# Nanobody design against an Actinomycetes HEAT repeat domain-containing protein

Target sequence: MERLANLAAPLAAPGLGEVLCSIIERDISGLNTEDLVEILGDIGASEAAGSIFRMLQRRIAFDKPAYWLAQKSILALSEFGTEEADEYLRDMTRSDWPDPVRWHAAVALCVEDDLGFDEDRMLGHS

Starting nanobody, numbered sequentially rather than by an antibody scheme: QVQLQESGGGLVQAGGSLRLSCAASGRTGRIRVMGWFRKAPGKEREFVAAIKLMSSKIYYADSVKGRFAFSRDNAKNTVYLQMNSLKPEDTAVYYCVALSGGPSIIDYEESYDYWGQGTQVTVSS

All structures and effects on binding described here are computational predictions, not measurements.

## 1. Arg27Phe, Arg30His, Lys57Val

Both CDR1 arginines formed salt bridges with target Glu79, while Lys57 in CDR2 grazed target Asp114. The mutant was expected to be a weaker binder than the starting design and was dropped. It had no reliable pose, possibly because both charged partners of Glu79 went at once.

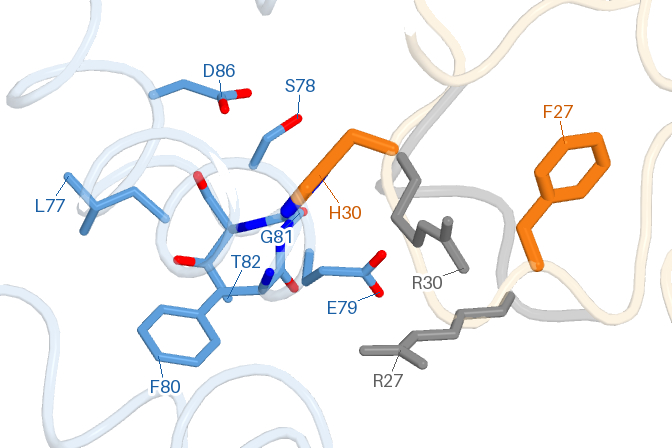
Arg27Phe and Arg30His overlaid on the earlier pose near target Glu79, with old side chains gray, new ones orange and target residues blue. Each close-up shows one of several predicted models, with close polar atoms joined by dashes; the discussion ignores those that don't recur across predictions.

## 2. Arg32Gly, Leu99Thr, Pro103Ala

Arg32 in CDR1 paired with target Asp86, hydrogen-bonded to the Ala108 backbone and lay against Leu109 and Cys110. In CDR3, Leu99 rested on target Cys110 and Pro103 on Val107. Weaker binding was predicted, so the starting design stayed. No dependable pose emerged, perhaps because glycine cannot replace Arg32's varied contacts.

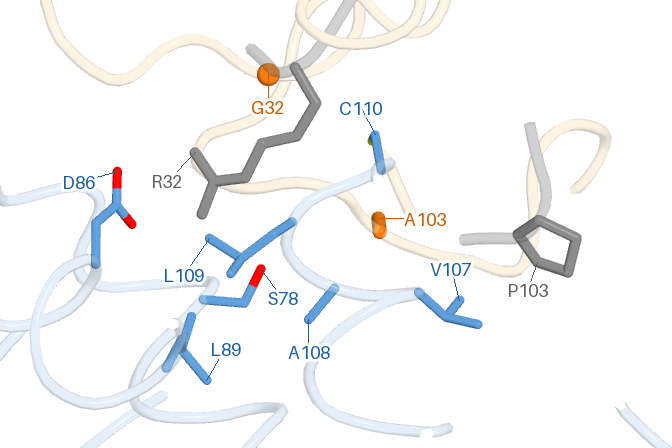
Arg32Gly and Pro103Ala near target Asp86, Val107 and Cys110.

## 3. Arg30Ile, Ser100Gly

Arg30 packed against target Glu79 besides pairing with its charge, and Ser100 in CDR3 brushed target Ser78. This mutant was expected to be a stronger binder and became the best design so far. Ile30 kept the packing, so that salt bridge seemed dispensable. Gly100 still brushed Ser78, and binder Ser104 lost its hydrogen bonds to target Glu112. The contacts did not explain the gain.

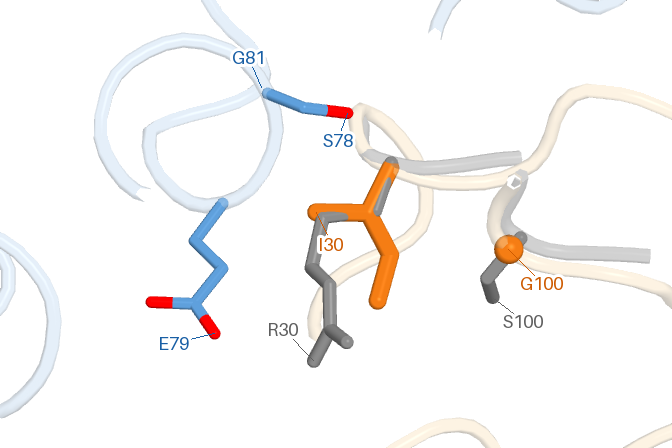
Arg30Ile and Ser100Gly beside target Ser78, Glu79 and Gly81.

## 4. Ser55Val

Ser55 in CDR2 hydrogen-bonded to target Asp114. The replacement was expected to give a stronger binder and was kept. Val55 lightly touched target Val111 and Asp114, while binder Ser104 settled against Cys110 and regained its bonds to Glu112. A small nonpolar group beside Val111 may have seated the neighboring loops better.

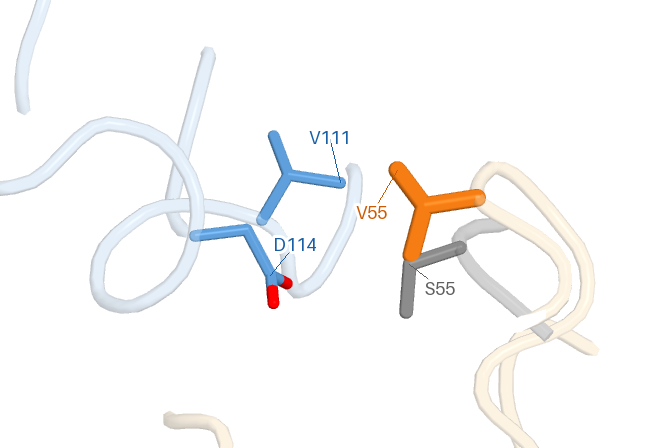
Ser55Val next to target Val111 and Asp114.

## 5. Lys52Asn, Pro103Ser, Ile106Val

Lys52 in CDR2 bonded to the target's Cys110 backbone and paired with Asp114. In CDR3, Pro103 lay on target Val107, and Ile106 had no lasting contact. A much weaker binder than the best design so far was expected, and the mutant was discarded. Without a trustworthy pose, the cause remained unclear.

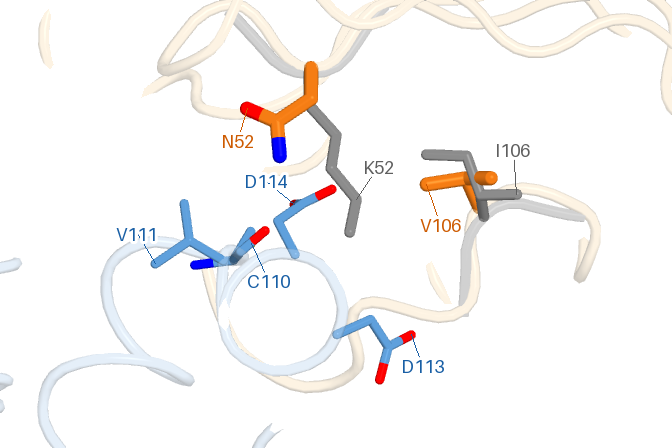
Lys52Asn and Ile106Val overlaid on the earlier pose, with target Cys110 and Asp114.

## 6. Val33Phe, Val55Phe, Pro103Ile

Val33 in CDR1 sat against target Cys110, Val55 skimmed Val111 and Asp114, and Pro103 met Val107. Predicted binding was far weaker, and none of these replacements was kept. The mutant could not be placed reliably; two aromatic rings may have crowded spaces that suited valine.

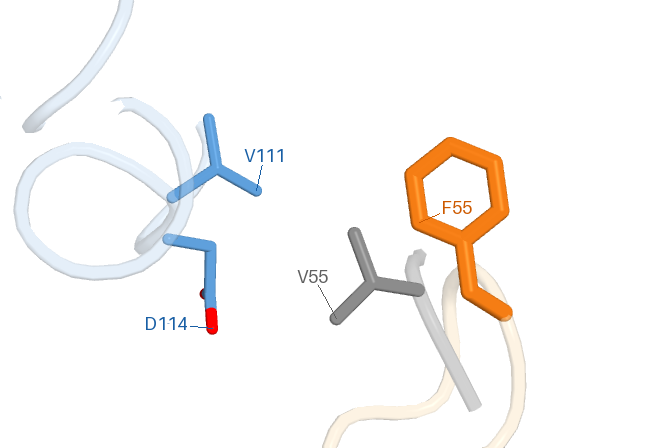
Val55Phe overlaid on the earlier pose beside target Val111 and Asp114.

## 7. Leu99Arg, Gly100Ser, Pro103Ser

In CDR3, Leu99 packed against target Cys110, Gly100 grazed Ala108, and Pro103 leaned on Val107. The mutant, expected to be a much weaker binder, was set aside. It adopted a different pose, with Arg99 only brushing Cys110, Ser100 making no stable contact and Ser103 hydrogen-bonding to target Asp114. Losing nonpolar packing may have let the nanobody shift.

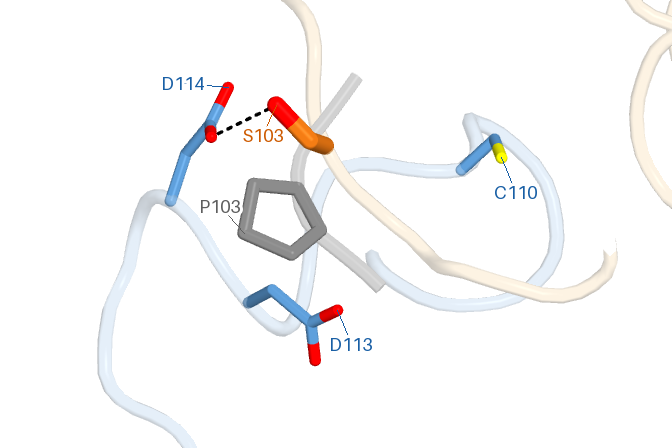
Pro103Ser near target Cys110 and Asp114, with the old binder laid onto the new pose.

## 8. Leu99Arg

Here only Leu99, which rested on target Cys110, was replaced. Far weaker binding was again expected, and leucine stayed. No reliable pose was found. Arginine's broad, charged tip probably fitted poorly here, which could have sufficed to cause the previous mutant's decline.

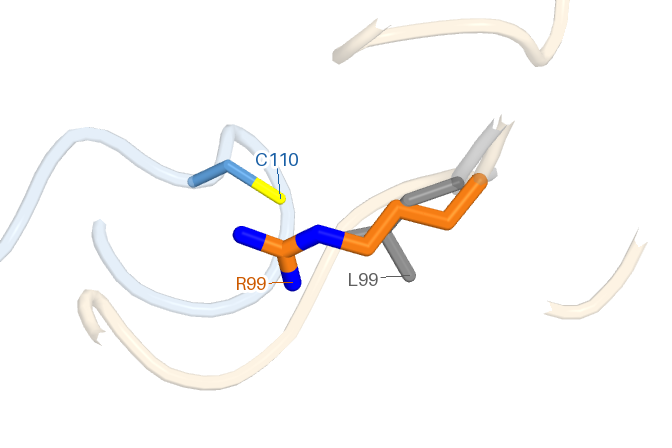
Leu99Arg overlaid on the earlier pose beside target Cys110.

## 9. Arg27Asn, Val55Ala, Gly100Tyr

Arg27 hydrogen-bonded to the backbone of target Glu79. Val55 lightly touched target Val111 and Asp114, as Gly100 did Ala108. The prediction was for a much weaker binder, which was not pursued. Its pose was uncertain: asparagine may have been too short, alanine too small or tyrosine too bulky.

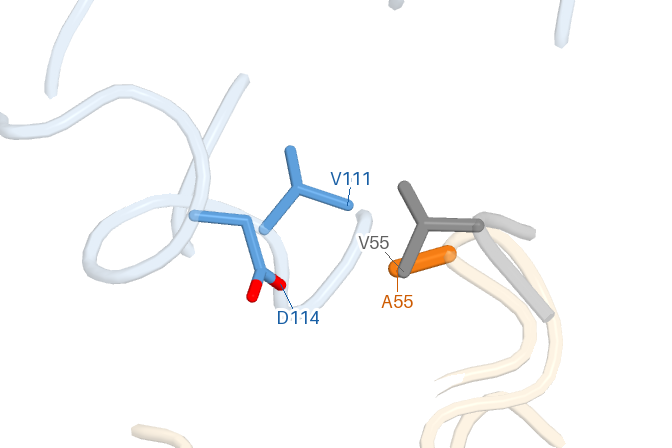
Val55Ala near target Val111 and Asp114.

## 10. Gly29His, Arg32Tyr, Met54Glu

Gly29 in CDR1 skimmed target Gly81, and Arg32 engaged Asp86, Leu109 and Cys110. Met54 in CDR2 lay against target Asp86 and Arg90. This mutant was expected to bind far more weakly, leaving the best design so far unchanged. It had no dependable pose. Removing Asp86's positive partner while adding a negative charge nearby was a plausible cause.

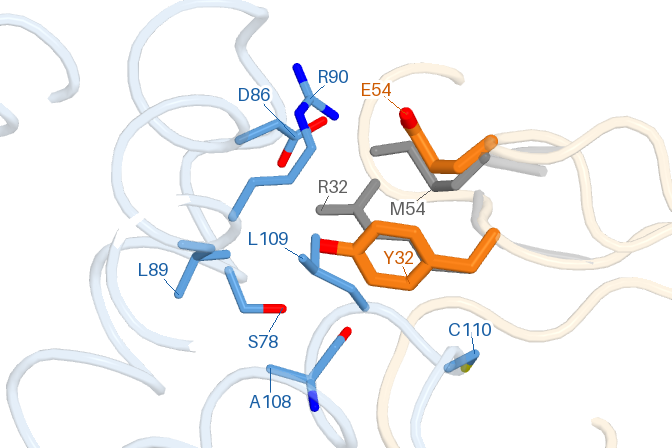
Arg32Tyr and Met54Glu overlaid on the earlier pose near target Asp86, Arg90 and Leu109.

## 11. Ser56Asp, Leu99Lys, Pro103Ser

Ser56 in CDR2 had no stable target contact, whereas Leu99 and Pro103 rested on target Cys110 and Val107. A stronger binder was expected, and all three replacements were carried forward. Asp56 stayed clear, Lys99 grazed Cys110, and Ser103 brushed Cys110 and Glu112. Binder Val55 now packed against target Val111, though Lys52 and Ser104 lost contacts with Cys110. The closer fit at Val55 may have helped. Since lysine was tolerated at 99, charge alone seemed not to explain arginine's effect.

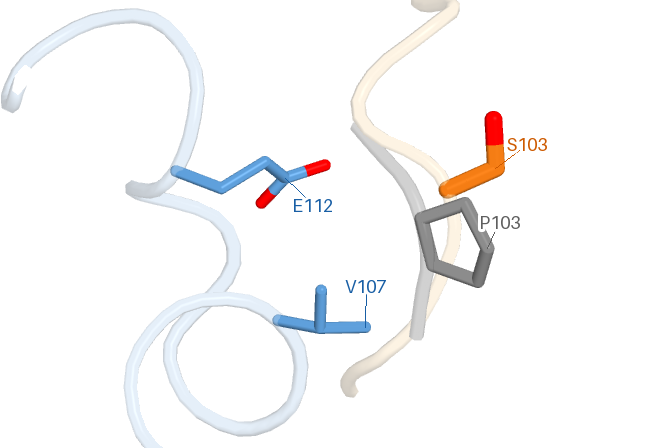
Pro103Ser with target Val107 and Glu112.

## 12. Lys52Asn, Ser111Asn, Asp113Ala

Lys52 formed a salt bridge with target Asp114; the binder's own Ser111 and Asp113, in CDR3, made no lasting contact. Expected to be a stronger binder, this mutant became the best design so far. Asn52 hydrogen-bonded to the target's Cys110 backbone, while the other new residues stayed clear. Binder Val55 gained packing on Asp114 and Ser104 on Cys110, but Val33, Met54 and Tyr59 lost contacts with Cys110, Arg90 and Asp114, respectively. The short amide may suit the target backbone, although its poor showing in mutant 5 suggested that context mattered.

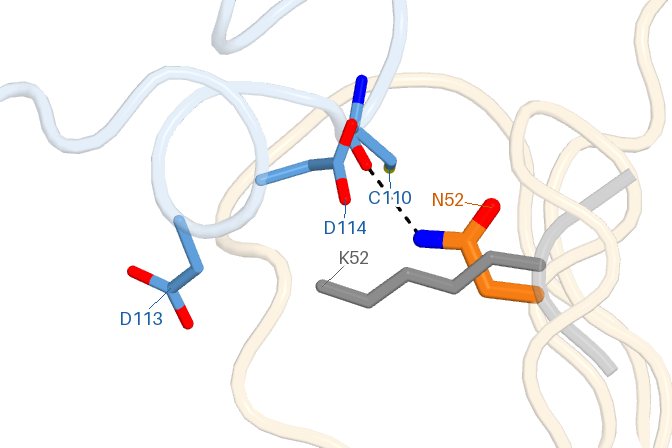
Lys52Asn beside target Cys110, Asp113 and Asp114.

## 13. Arg27Lys, Ile30Ala, Gly101Leu

Arg27 bonded to the target's Glu79 backbone, and Ile30 skimmed Ser78, Glu79 and Gly81. Gly101 in CDR3 lightly touched target Ser78, Val107, Ala108 and Cys110. Predicted binding fell sharply, so the mutant was dropped. Lys27 and Ala30 lost Glu79. Leu101 packed against target Leu75 and Ala108, but binder Val55 no longer did so against Val111, suggesting that the added bulk displaced the nanobody.

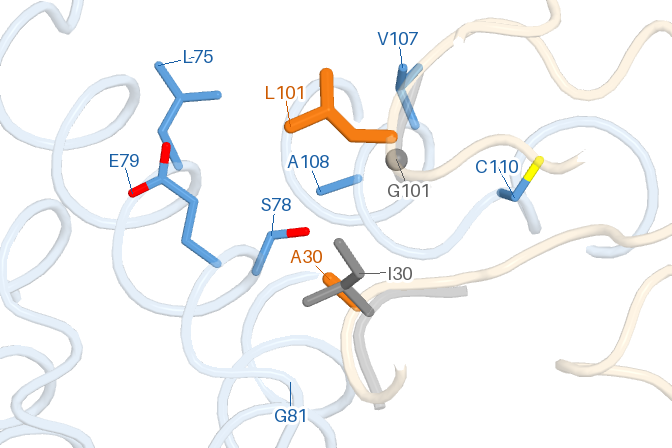
Gly101Leu and Ile30Ala near target Leu75, Glu79 and Ala108.

## 14. Asn52Lys, Val55Asp, Ile106Val

Asn52 bonded to the target's Cys110 backbone, Val55 lay against Val111 and Asp114, and Ile106 had no stable contact. The result was expected to be a far weaker binder and was not kept. Lys52 paired with target Asp113, and Val106 stayed clear. Asp55 sat close to target Asp114, so repulsion and lost packing probably outweighed the new salt bridge.

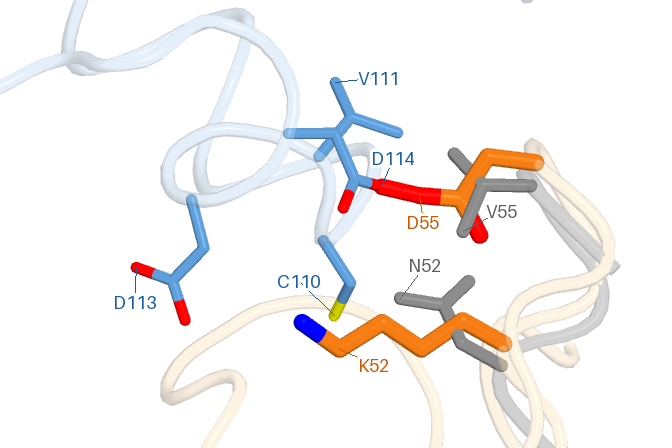
Val55Asp and Asn52Lys near target Val111, Asp113 and Asp114.

## 15. Gly102Met

Gly102 in CDR3 made a backbone-to-backbone hydrogen bond with target Val107. The replacement was expected to yield a weaker binder, and glycine was retained. Met102 lost that bond and only grazed Val107 and Cys110. A side chain here likely hindered the close approach of the backbones.

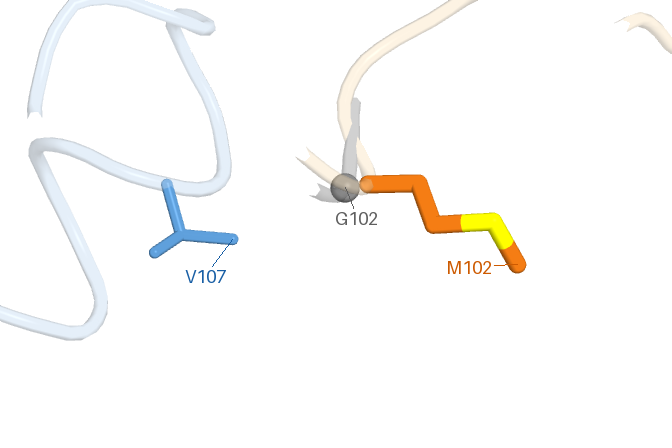
Gly102Met beside target Val107.

## 16. Ile30Ser, Val55Leu, Lys57Ser

Ile30 brushed target Ser78, Glu79 and Gly81, Val55 packed against Val111 and Asp114, and Lys57 now formed a salt bridge with Asp114. With weaker binding expected, the best design so far stood. Ser30 and Leu55 kept the same partners, but Ser57 lost contact, making the missing salt bridge the likeliest cause.

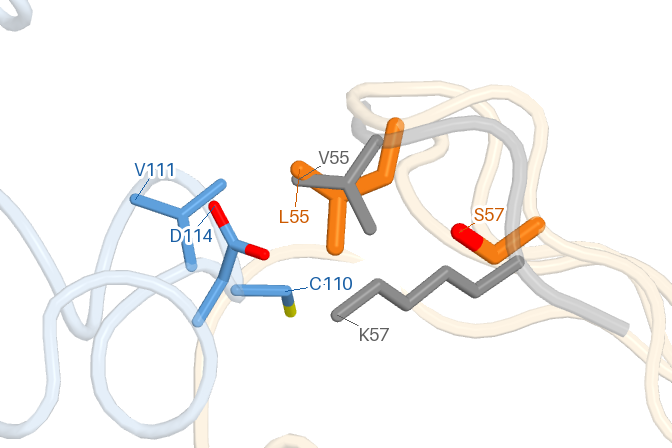
Val55Leu and Lys57Ser near target Val111 and Asp114.

## 17. Arg32His, Gly102Ser

Arg32 paired with target Asp86, hydrogen-bonded to Ser78 and the Ala108 backbone, and lay against Leu109 and Cys110. Gly102 bonded to the target's Val107 backbone. A much weaker binder was predicted, and neither replacement was adopted. No reliable pose emerged. Histidine lacks arginine's reach and steady charge, and serine may have disturbed the backbone bond.

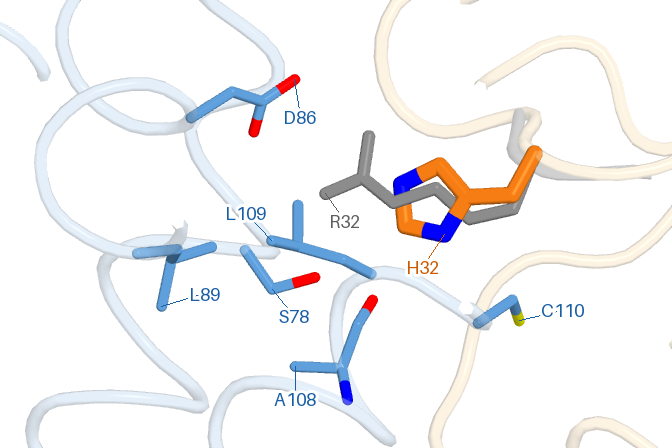
Arg32His overlaid on the earlier pose near target Ser78, Asp86 and Ala108.

## 18. Arg32Ser, Ser104Lys

Arg32 held the same contacts, centered on target Asp86. Ser104 in CDR3 sat against target Cys110 and hydrogen-bonded to Glu112 and Asp113. This mutant was also expected to be a far weaker binder and was discarded. It could not be placed dependably, perhaps because serine was too short at 32 and lysine too long at 104.

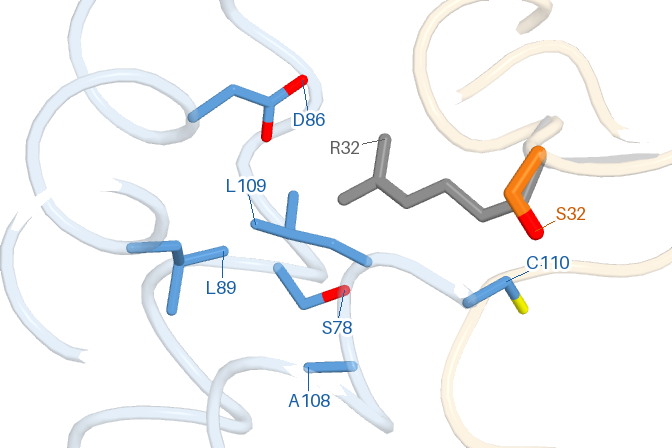
Arg32Ser overlaid on the earlier pose near target Asp86, Leu109 and Cys110.

## The best design

Mutant 12 was best overall, with a confidently modelled interface and far stronger expected binding than the start. It carried Arg30Ile, Lys52Asn, Ser55Val, Ser56Asp, Leu99Lys, Ser100Gly, Pro103Ser, Ser111Asn and Asp113Ala.

Final sequence: QVQLQESGGGLVQAGGSLRLSCAASGRTGIIRVMGWFRKAPGKEREFVAAINLMVDKIYYADSVKGRFAFSRDNAKNTVYLQMNSLKPEDTAVYYCVAKGGGSSIIDYEENYAYWGQGTQVTVSS

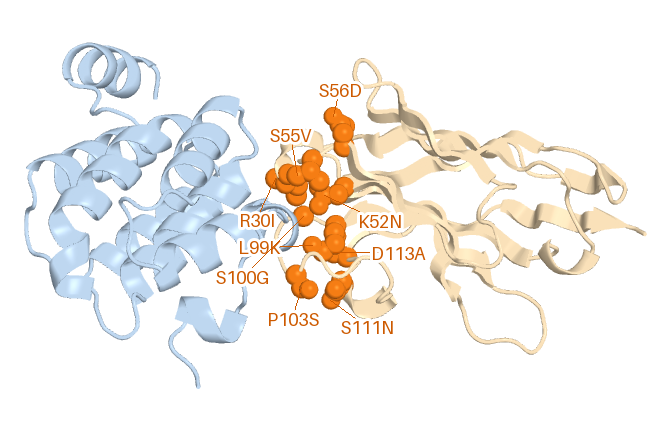
The final complex, with the target pale blue, the binder pale orange and changed side chains as orange spheres.

## What the target wants

In CDR1, the predictions favored arginine at 32, spanning target Ser78, Asp86 and Ala108 to Cys110, and at 27, reaching the Glu79 backbone. Every mutant lacking either fared worse, although neither was replaced alone.

In CDR2, they favored asparagine at 52 for the target's Cys110 backbone, methionine at 54 against Leu109, a compact nonpolar residue at 55 against Val111, and lysine at 57 for Asp114. In CDR3, they favored glycine at 102 for the backbone bond with target Val107, and a small hydroxyl side chain at 104 for Glu112 and Asp113.

The clearest things to avoid were arginine at binder position 99 and methionine at 102, each tested alone. Combined replacements also argued against an acidic or aromatic residue at 55 and bulk at 100 or 101.